Designing a nanobody against a Mesorhizobium toxin

How do you grip a surface that is oily and charged at once? The site on this target, a toxin from Mesorhizobium, includes helices where a tryptophan, leucines and an isoleucine sit among acidic and basic side chains, plus a strand near the start of the chain. A binder has to cover nonpolar surface without stranding the polar groups around it.

The target sequence, which may be one domain of the toxin: MKRTVRFSPKANADLNGIWDYSLNQWGEERAEAYIRSIHSVITLIDRFPAIARNASDIRPGLLKYAVGSHVVYLRMNEQSIDVVRILHQQMDYPRHL

The starting nanobody: QVQLQESGGGLVQAGGSLRLSCAASGNISSIATVGWYRQAPGKERELVASIIFGGRTGYADSVKGRFTISRDNAKNTVYLQMNSLKPEDTAVYYCAAIDWSNFRLHRTRPSDYDYWGQGTQVTVSS

Numbering runs sequentially along each chain, without an antibody scheme. Every structure and binding outcome here is a model's prediction, and none comes from an assay. Each step mutates the running best, initially the starting nanobody, and is compared with it.

We begin with glycine 54 to proline, in the nanobody's CDR2 loop, where the glycine just grazes the target's Asn16. Here's what the mutation does to predicted affinity: it lowers it. Pro54 rests against the target's Leu15, but the pose shifts. The nanobody's Ser29 loses its hydrogen bond to the target's Val5 backbone, and its Phe53 trades packing on the target's Trp19 for packing on Phe7 and a backbone hydrogen bond to Trp19. Proline's rigid ring probably reshapes the loop. The starting design stays.

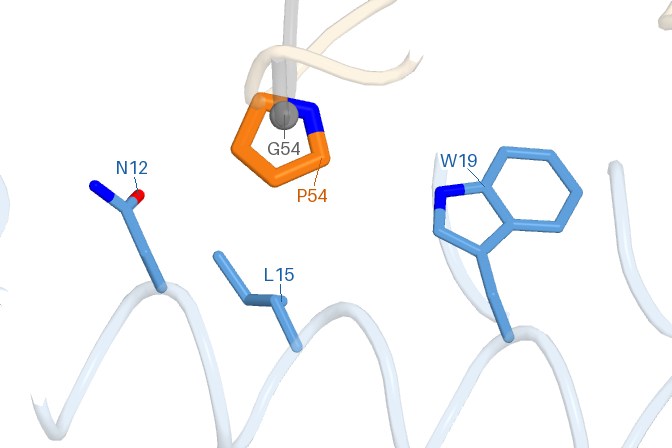
Glycine 54 to proline, with the old binder laid onto the new pose, the old side chain gray, the new one orange and the target's Asn12, Leu15 and Trp19 blue. Here and below, any dashes link polar atoms that lie close in one sampled model; the discussion ignores those that don't recur across predictions.

Next door is phenylalanine 53 to valine. The phenylalanine ring lies against the target's Trp19. Scored against the target, this variant shows a large loss in predicted affinity. Val53 only brushes the target's Leu15, Trp19 and Ile35, and the pose shifts. A new salt bridge from the nanobody's Arg56 to the target's Asp20 doesn't compensate. Valine is likely too short to replace a ring here, and Phe53 stays.

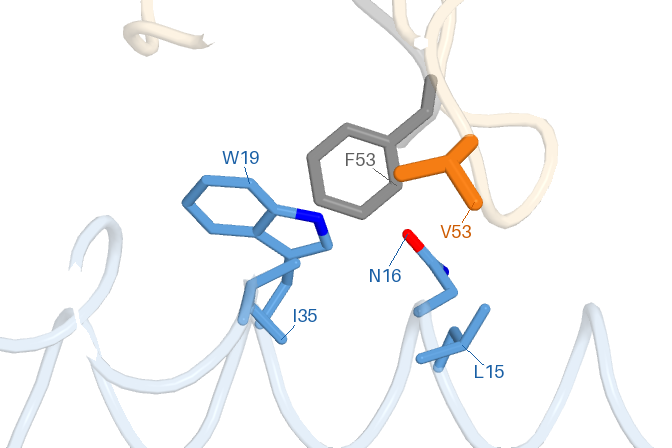
Phenylalanine 53 to valine, with the target's Leu15, Asn16, Trp19 and Ile35.

In CDR1, isoleucine 28 to threonine comes with serine 30 to arginine. Neither original residue has a steady hold on the target. When binding is modelled, the pair helps, and the variant becomes the running best. Thr28 still makes no lasting contact, and Arg30 just reaches the target's Met1. So little contact doesn't explain the gain, and we can't assign it to either mutation.

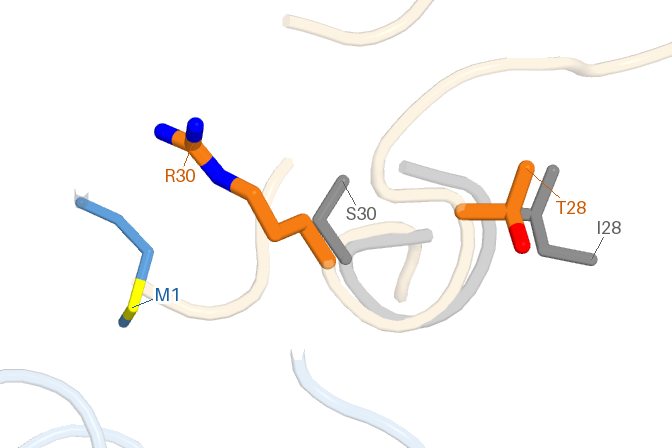
Isoleucine 28 to threonine and serine 30 to arginine, with the target's Met1.

The next step, in CDR3, pairs arginine 104 to glycine with histidine 106 to lysine. Arg104 leans on the target's Glu32, close to the like charge of its Arg36, while His106 packs against and hydrogen-bonds to the target's Glu28. Together they leave predicted affinity about where it was, and neither is kept. Both replacements only skim their glutamates, and the nanobody's Arg107 now sits near Arg36. The two original side chains seem dispensable, though opposing effects could be cancelling.

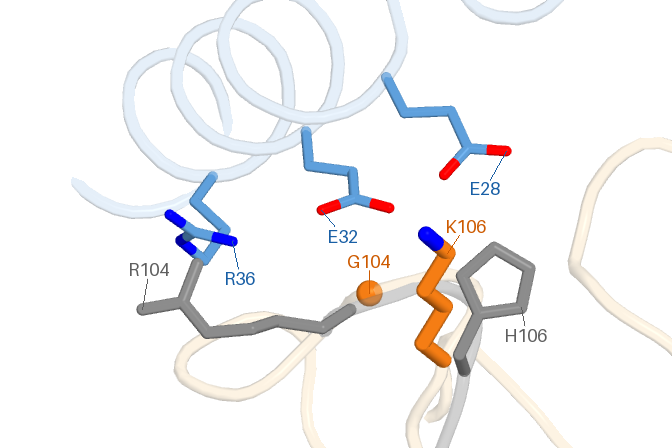
Arginine 104 to glycine and histidine 106 to lysine, with the target's Glu28, Glu32 and Arg36.

Now take serine 29 to lysine with arginine 104 to glutamate. Ser29 hydrogen-bonds to the target's Val5 backbone and rests on Phe7, and Arg104 lies against its Glu32. The variant shows a large loss in predicted affinity and is dropped. The model can't place it with confidence, so there are no new contacts to read. Lysine may crowd the strand, or glutamate may repel Glu32, or both.

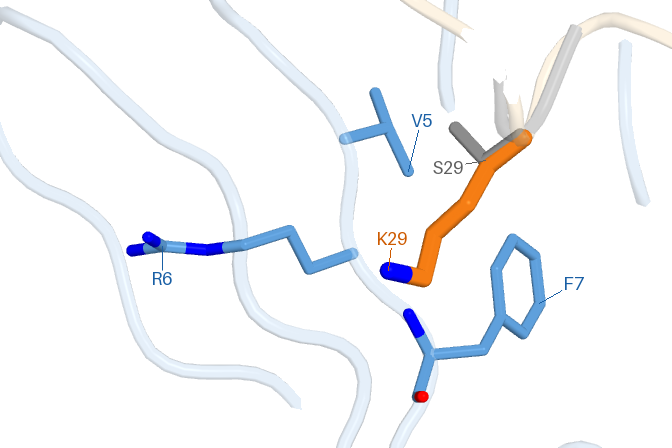
Serine 29 to lysine, laid onto the earlier design's pose, with the target's Val5, Arg6 and Phe7.

Arginine 30 to isoleucine is tried with serine 111 to glutamate. Arg30 grazes the target's Met1, and Ser111, in CDR3, has no steady partner. In the model, this pair hurts binding badly, so the running best stands. Neither new residue holds on to the target, and the contacts don't account for so large a drop. Both mutations make the nanobody less positive, which might matter near an acidic surface.

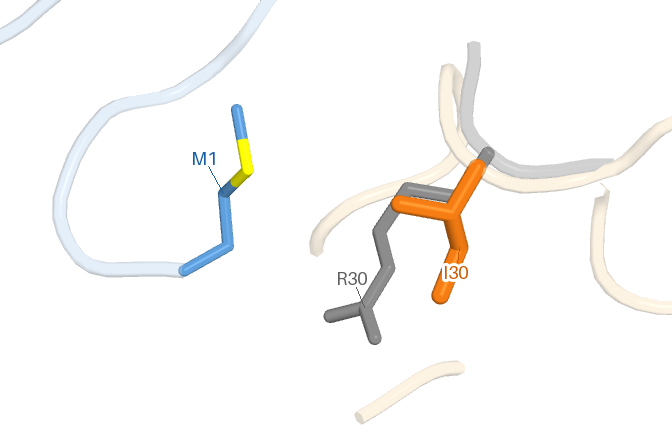
Arginine 30 to isoleucine, with the target's Met1.

Arginine 104 to lysine keeps the charge of a residue that lies along the target's Glu32 and near its Arg36. What does it do to predicted affinity? It leaves it essentially unchanged, and the arginine stays. Lys104 also packs against Glu32, without the close approach to Arg36. Given the earlier glycine variant, this position appears not to need arginine in particular.

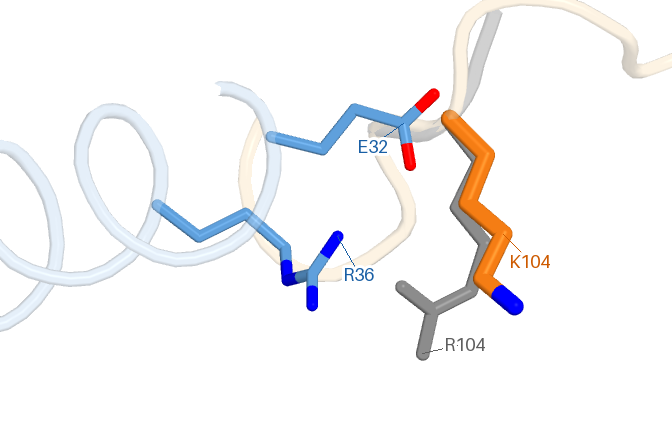
Arginine 104 to lysine, with the target's Glu32 and Arg36.

Back in CDR2 comes glycine 54 to asparagine, where the glycine lightly touches the target's Asn16. Scored against the target, the variant gains predicted affinity and becomes the running best. Asn54 brushes the target's Asn16, Trp19 and Asp20, while the nanobody's Ile52 eases off Trp19. A compact polar side chain may suit this partly polar spot without proline's constraint on the backbone, though no strong new contact explains the gain.

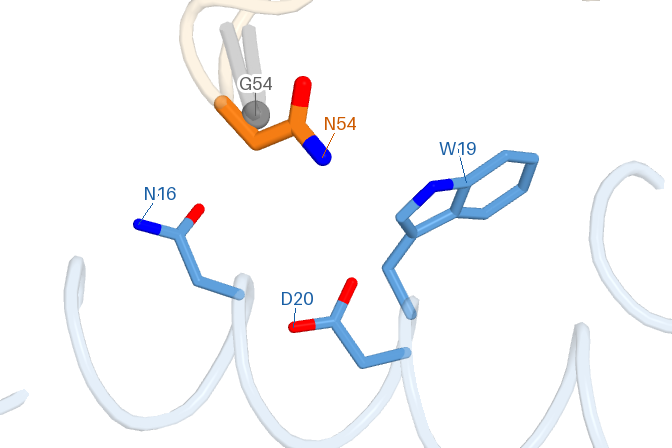
Glycine 54 to asparagine, with the target's Asn16, Trp19 and Asp20.

The following step combines arginine 56 to glutamate, in CDR2, with serine 101 to lysine, in CDR3. Arg56 makes glancing contact with the target's Leu23, as Ser101 does with its Arg36. Modelled binding suffers greatly, no reliable pose emerges, and both mutations are discarded. Charge repulsion is a plausible cause on either side: Glu56 could approach the target's Asp20, and Lys101 its Arg36.

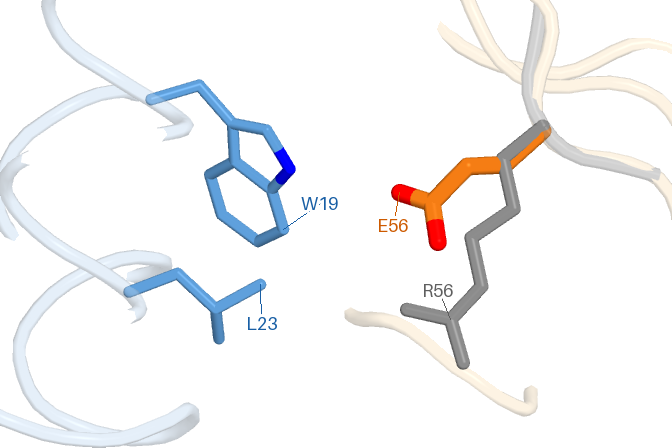
Arginine 56 to glutamate, laid onto the earlier design's pose, with the target's Trp19 and Leu23.

Asparagine 54 to leucine puts a nonpolar side chain where the amide skims the target's Asn16, Trp19 and Asp20. Predicted affinity falls steeply, and Asn54 stays. Leu54 packs against the target's Leu15, Asn16 and Trp19, and the nanobody's Arg56 and Asn27 pick up polar contacts. But its Phe53 comes off Trp19 and its Ser29 off the target's Phe7. Leucine may be competing with Phe53 for the same surface. Proline here also cost Phe53 that packing.

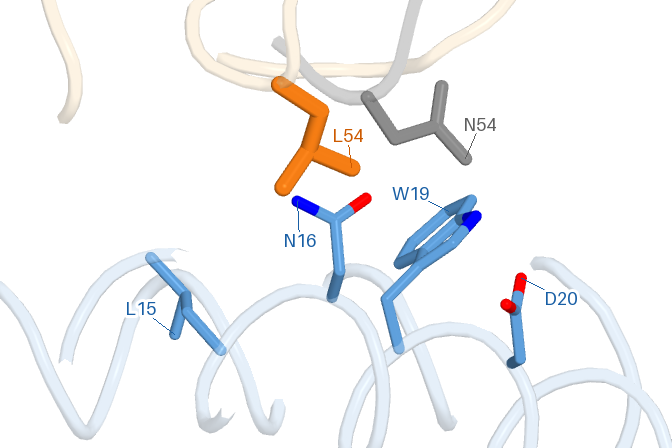
Asparagine 54 to leucine, with the target's Leu15, Asn16, Trp19 and Asp20.

Tryptophan 100 to phenylalanine alters a CDR3 residue that covers the target's Ile35 and His39 and hydrogen-bonds to the histidine. The variant shows no real change in predicted affinity, so Trp100 remains. Phe100 gives up the hydrogen bond, keeps both packing partners and adds the target's Leu15, while the nanobody's Asn54 settles against Trp19. Aromatic packing probably matters more here than the hydrogen bond.

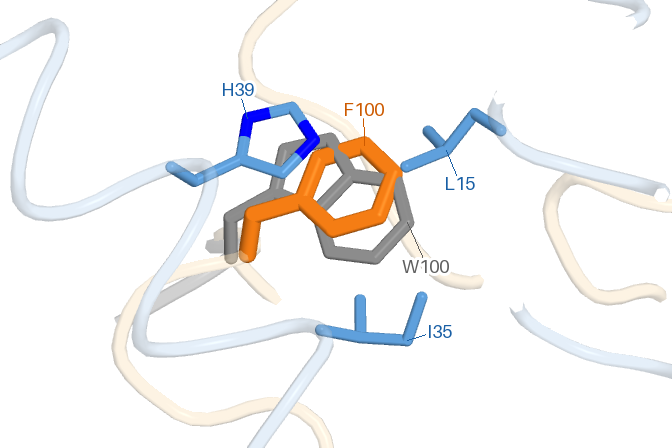
Tryptophan 100 to phenylalanine, with the target's Leu15, Ile35 and His39.

Next, asparagine 54 to lysine joins arginine 104 to glutamine. Asn54 sits lightly by the target's Asn16, Trp19 and Asp20, and in the running best Arg104 now forms a salt bridge with its Glu32. The pair badly hurts modelled binding, leaves the pose uncertain and is not kept. Since position 104 has tolerated other replacements, the long lysine at 54 is the likelier cause, although this step can't separate them.

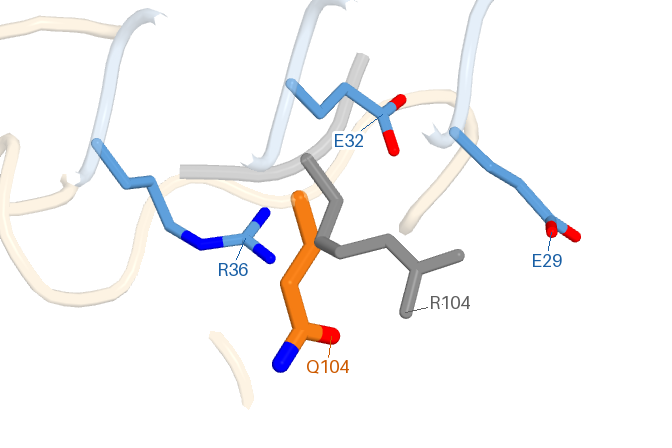
Arginine 104 to glutamine, laid onto the earlier design's pose, with the target's Glu29, Glu32 and Arg36.

Asparagine 27 to threonine, in CDR1, comes with leucine 105 to lysine, in CDR3. Asn27 hydrogen-bonds to the target's backbone at Arg3 and Val5. Leu105 packs against the target's Trp19 and Glu28, and its backbone hydrogen-bonds to Glu32. The two cut predicted affinity sharply, and with no dependable pose the running best holds. Threonine may fail to replace the amide's hydrogen bonds, and lysine may put a charge where Trp19 prefers a nonpolar neighbor.

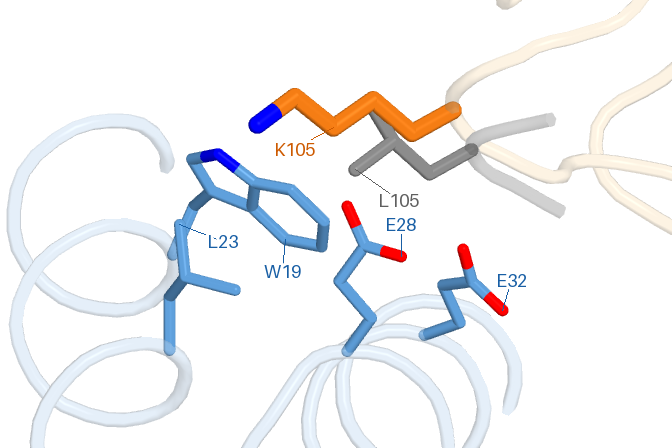
Leucine 105 to lysine, with the target's Trp19, Leu23, Glu28 and Glu32.

Phenylalanine 53 to serine and phenylalanine 103 to threonine replace two rings at once. Both lie against the target's Trp19 and Ile35, and Phe103, in CDR3, also packs on its Glu32 and makes a backbone hydrogen bond to Arg36. The variant suffers a large loss in predicted affinity, can't be placed reliably and is set aside. Small polar side chains presumably leave the nonpolar patch uncovered, though the share owed to each is unknown.

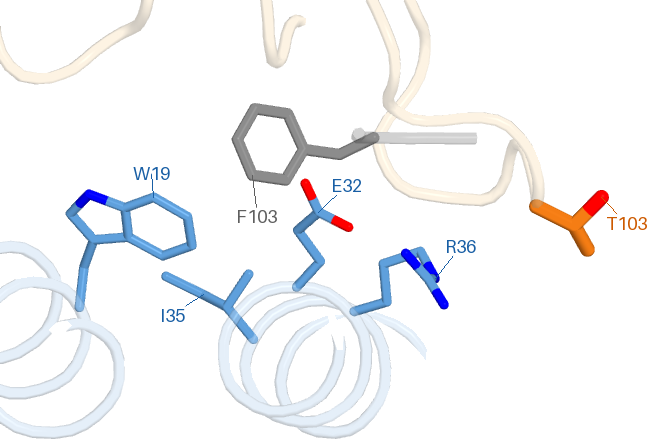
Phenylalanine 103 to threonine, laid onto the earlier design's pose, with the target's Trp19, Glu32, Ile35 and Arg36.

Then comes phenylalanine 103 to histidine with leucine 105 to arginine. Both original side chains rest on the target's Trp19, with Phe103 extending to Ile35 and Leu105 to Glu28. Modelled binding is far weaker, the model settles on no convincing pose, and neither mutation carries forward. Histidine keeps a ring and arginine might pair with a glutamate, but their polarity probably suits Trp19 poorly. Either could be responsible.

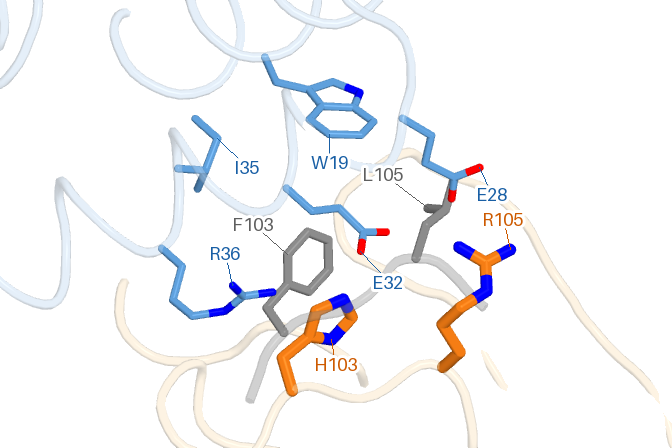
Phenylalanine 103 to histidine and leucine 105 to arginine, with the target's Trp19, Glu28, Glu32, Ile35 and Arg36.

Asparagine 54 to lysine returns, this time with histidine 106 to serine. Asn54 borders the target's Asn16, Trp19 and Asp20, and His106 hydrogen-bonds to its Glu28. Predicted affinity drops a long way, again without a trustworthy pose, and the running best is unchanged. Lys54 is common to two such results, while His106 has been replaced before at no net cost. That points toward the lysine, without proving it.

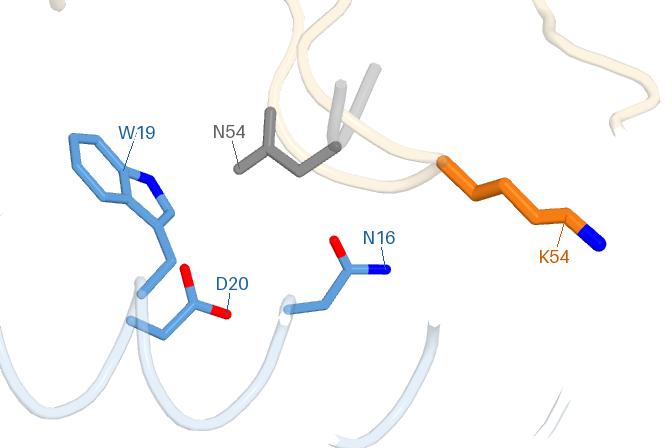
Asparagine 54 to lysine, with the target's Asn16, Trp19 and Asp20.

Phenylalanine 103 to lysine is tried alone, changing the ring that spans the target's Trp19, Glu32 and Ile35. The result is a large loss in predicted affinity, with no clear pose, so Phe103 stays. This time the effect belongs to one position. Lysine likely can't replace the ring's broad nonpolar face, and it would bring positive charge near the target's Arg36. The threonine and histidine variants also fit a need for a nonpolar ring.

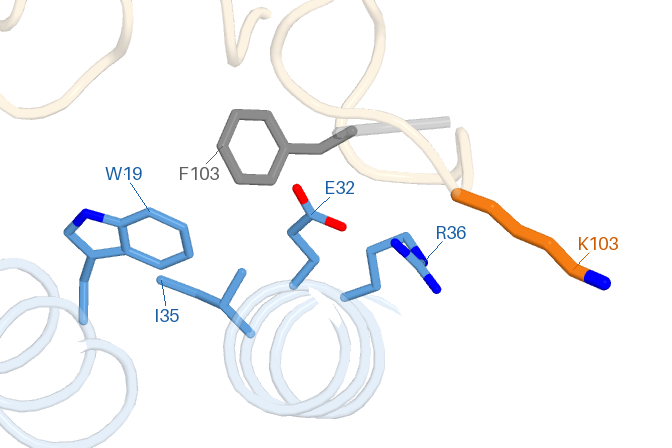
Phenylalanine 103 to lysine, laid onto the earlier design's pose, with the target's Trp19, Glu32, Ile35 and Arg36.

Isoleucine 52 to threonine is paired with serine 111 to glutamate. Ile52 now only grazes the target's Trp19, and Ser111 has no regular contact. In the model the pair neither helps nor hurts binding appreciably, and it isn't kept. Neither new residue engages the target steadily, so both positions look peripheral. Glu111 being tolerated here hints that its earlier partner, arginine 30 to isoleucine, drove that loss, although the backgrounds differ.

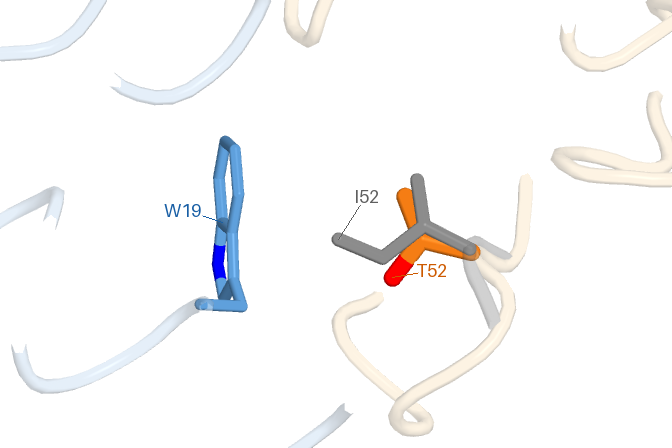
Isoleucine 52 to threonine, with the target's Trp19.

Arginine 56 to histidine comes with tryptophan 100 to leucine. Arg56 brushes the target's Leu23, while Trp100 covers its Ile35 and His39 and hydrogen-bonds to the latter. Predicted affinity falls heavily, and the variant is dropped. The nanobody adopts a different pose, with His56 packing and hydrogen-bonding at the target's Gly68, and Leu100 against the target's Glu29, Arg30 and Ala33. Since phenylalanine was tolerated at 100, losing the ring may remove an anchor, but His56 could contribute too.

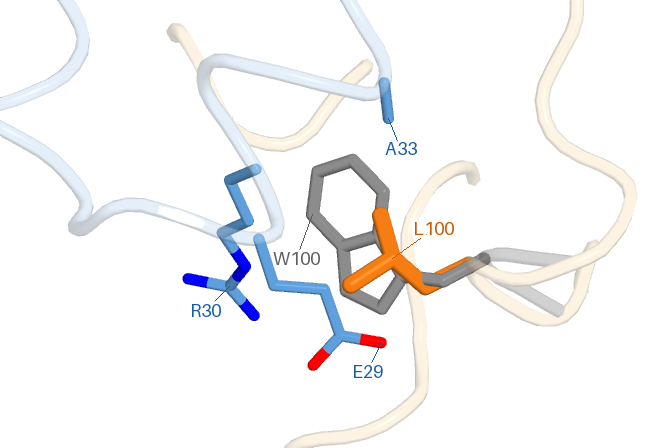
Tryptophan 100 to leucine, with the old binder laid onto the new pose and the target's Glu29, Arg30 and Ala33 shown.

The best design overall carries isoleucine 28 to threonine, serine 30 to arginine and glycine 54 to asparagine. It is predicted to bind far better than the starting nanobody, with a confidently modelled interface, even though none of the three new residues makes a firm contact.

The final sequence: QVQLQESGGGLVQAGGSLRLSCAASGNTSRIATVGWYRQAPGKERELVASIIFNGRTGYADSVKGRFTISRDNAKNTVYLQMNSLKPEDTAVYYCAAIDWSNFRLHRTRPSDYDYWGQGTQVTVSS

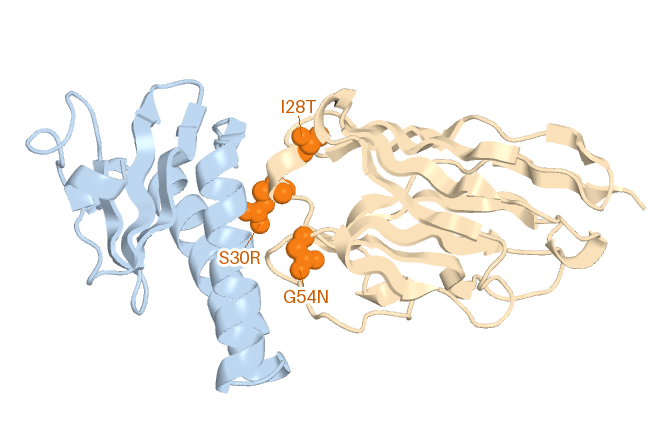
The final complex, with the target pale blue, the binder pale orange and the side chains that differ from the start as orange spheres.

So what does this target want? The predictions favor nonpolar cover for its Trp19 and Ile35, supplied by the nanobody's Phe53 and Phe103, with Leu105 alongside Trp19. The two phenylalanines have the firmest support, since each was mutated alone. An aromatic at 100, tryptophan or phenylalanine, extends that cover to the target's His39. Along the target's strand, the nanobody's Asn27 and Ser29 supply short polar side chains that hydrogen-bond to the backbone, though each was only mutated as part of a pair.

Around that core, the predictions favor asparagine at the nanobody's position 54, and threonine at 28 together with arginine at 30. Positions 104 and 106, facing the target's Glu32 and Glu28, look more forgiving, as do 52 and 111. The things to avoid are small, polar or charged replacements for the residues covering Trp19, and proline, leucine or probably lysine at 54. Mutations that bring like charges together also deserve caution, and an added contact is a poor trade if it pulls Phe53 off the target's tryptophan.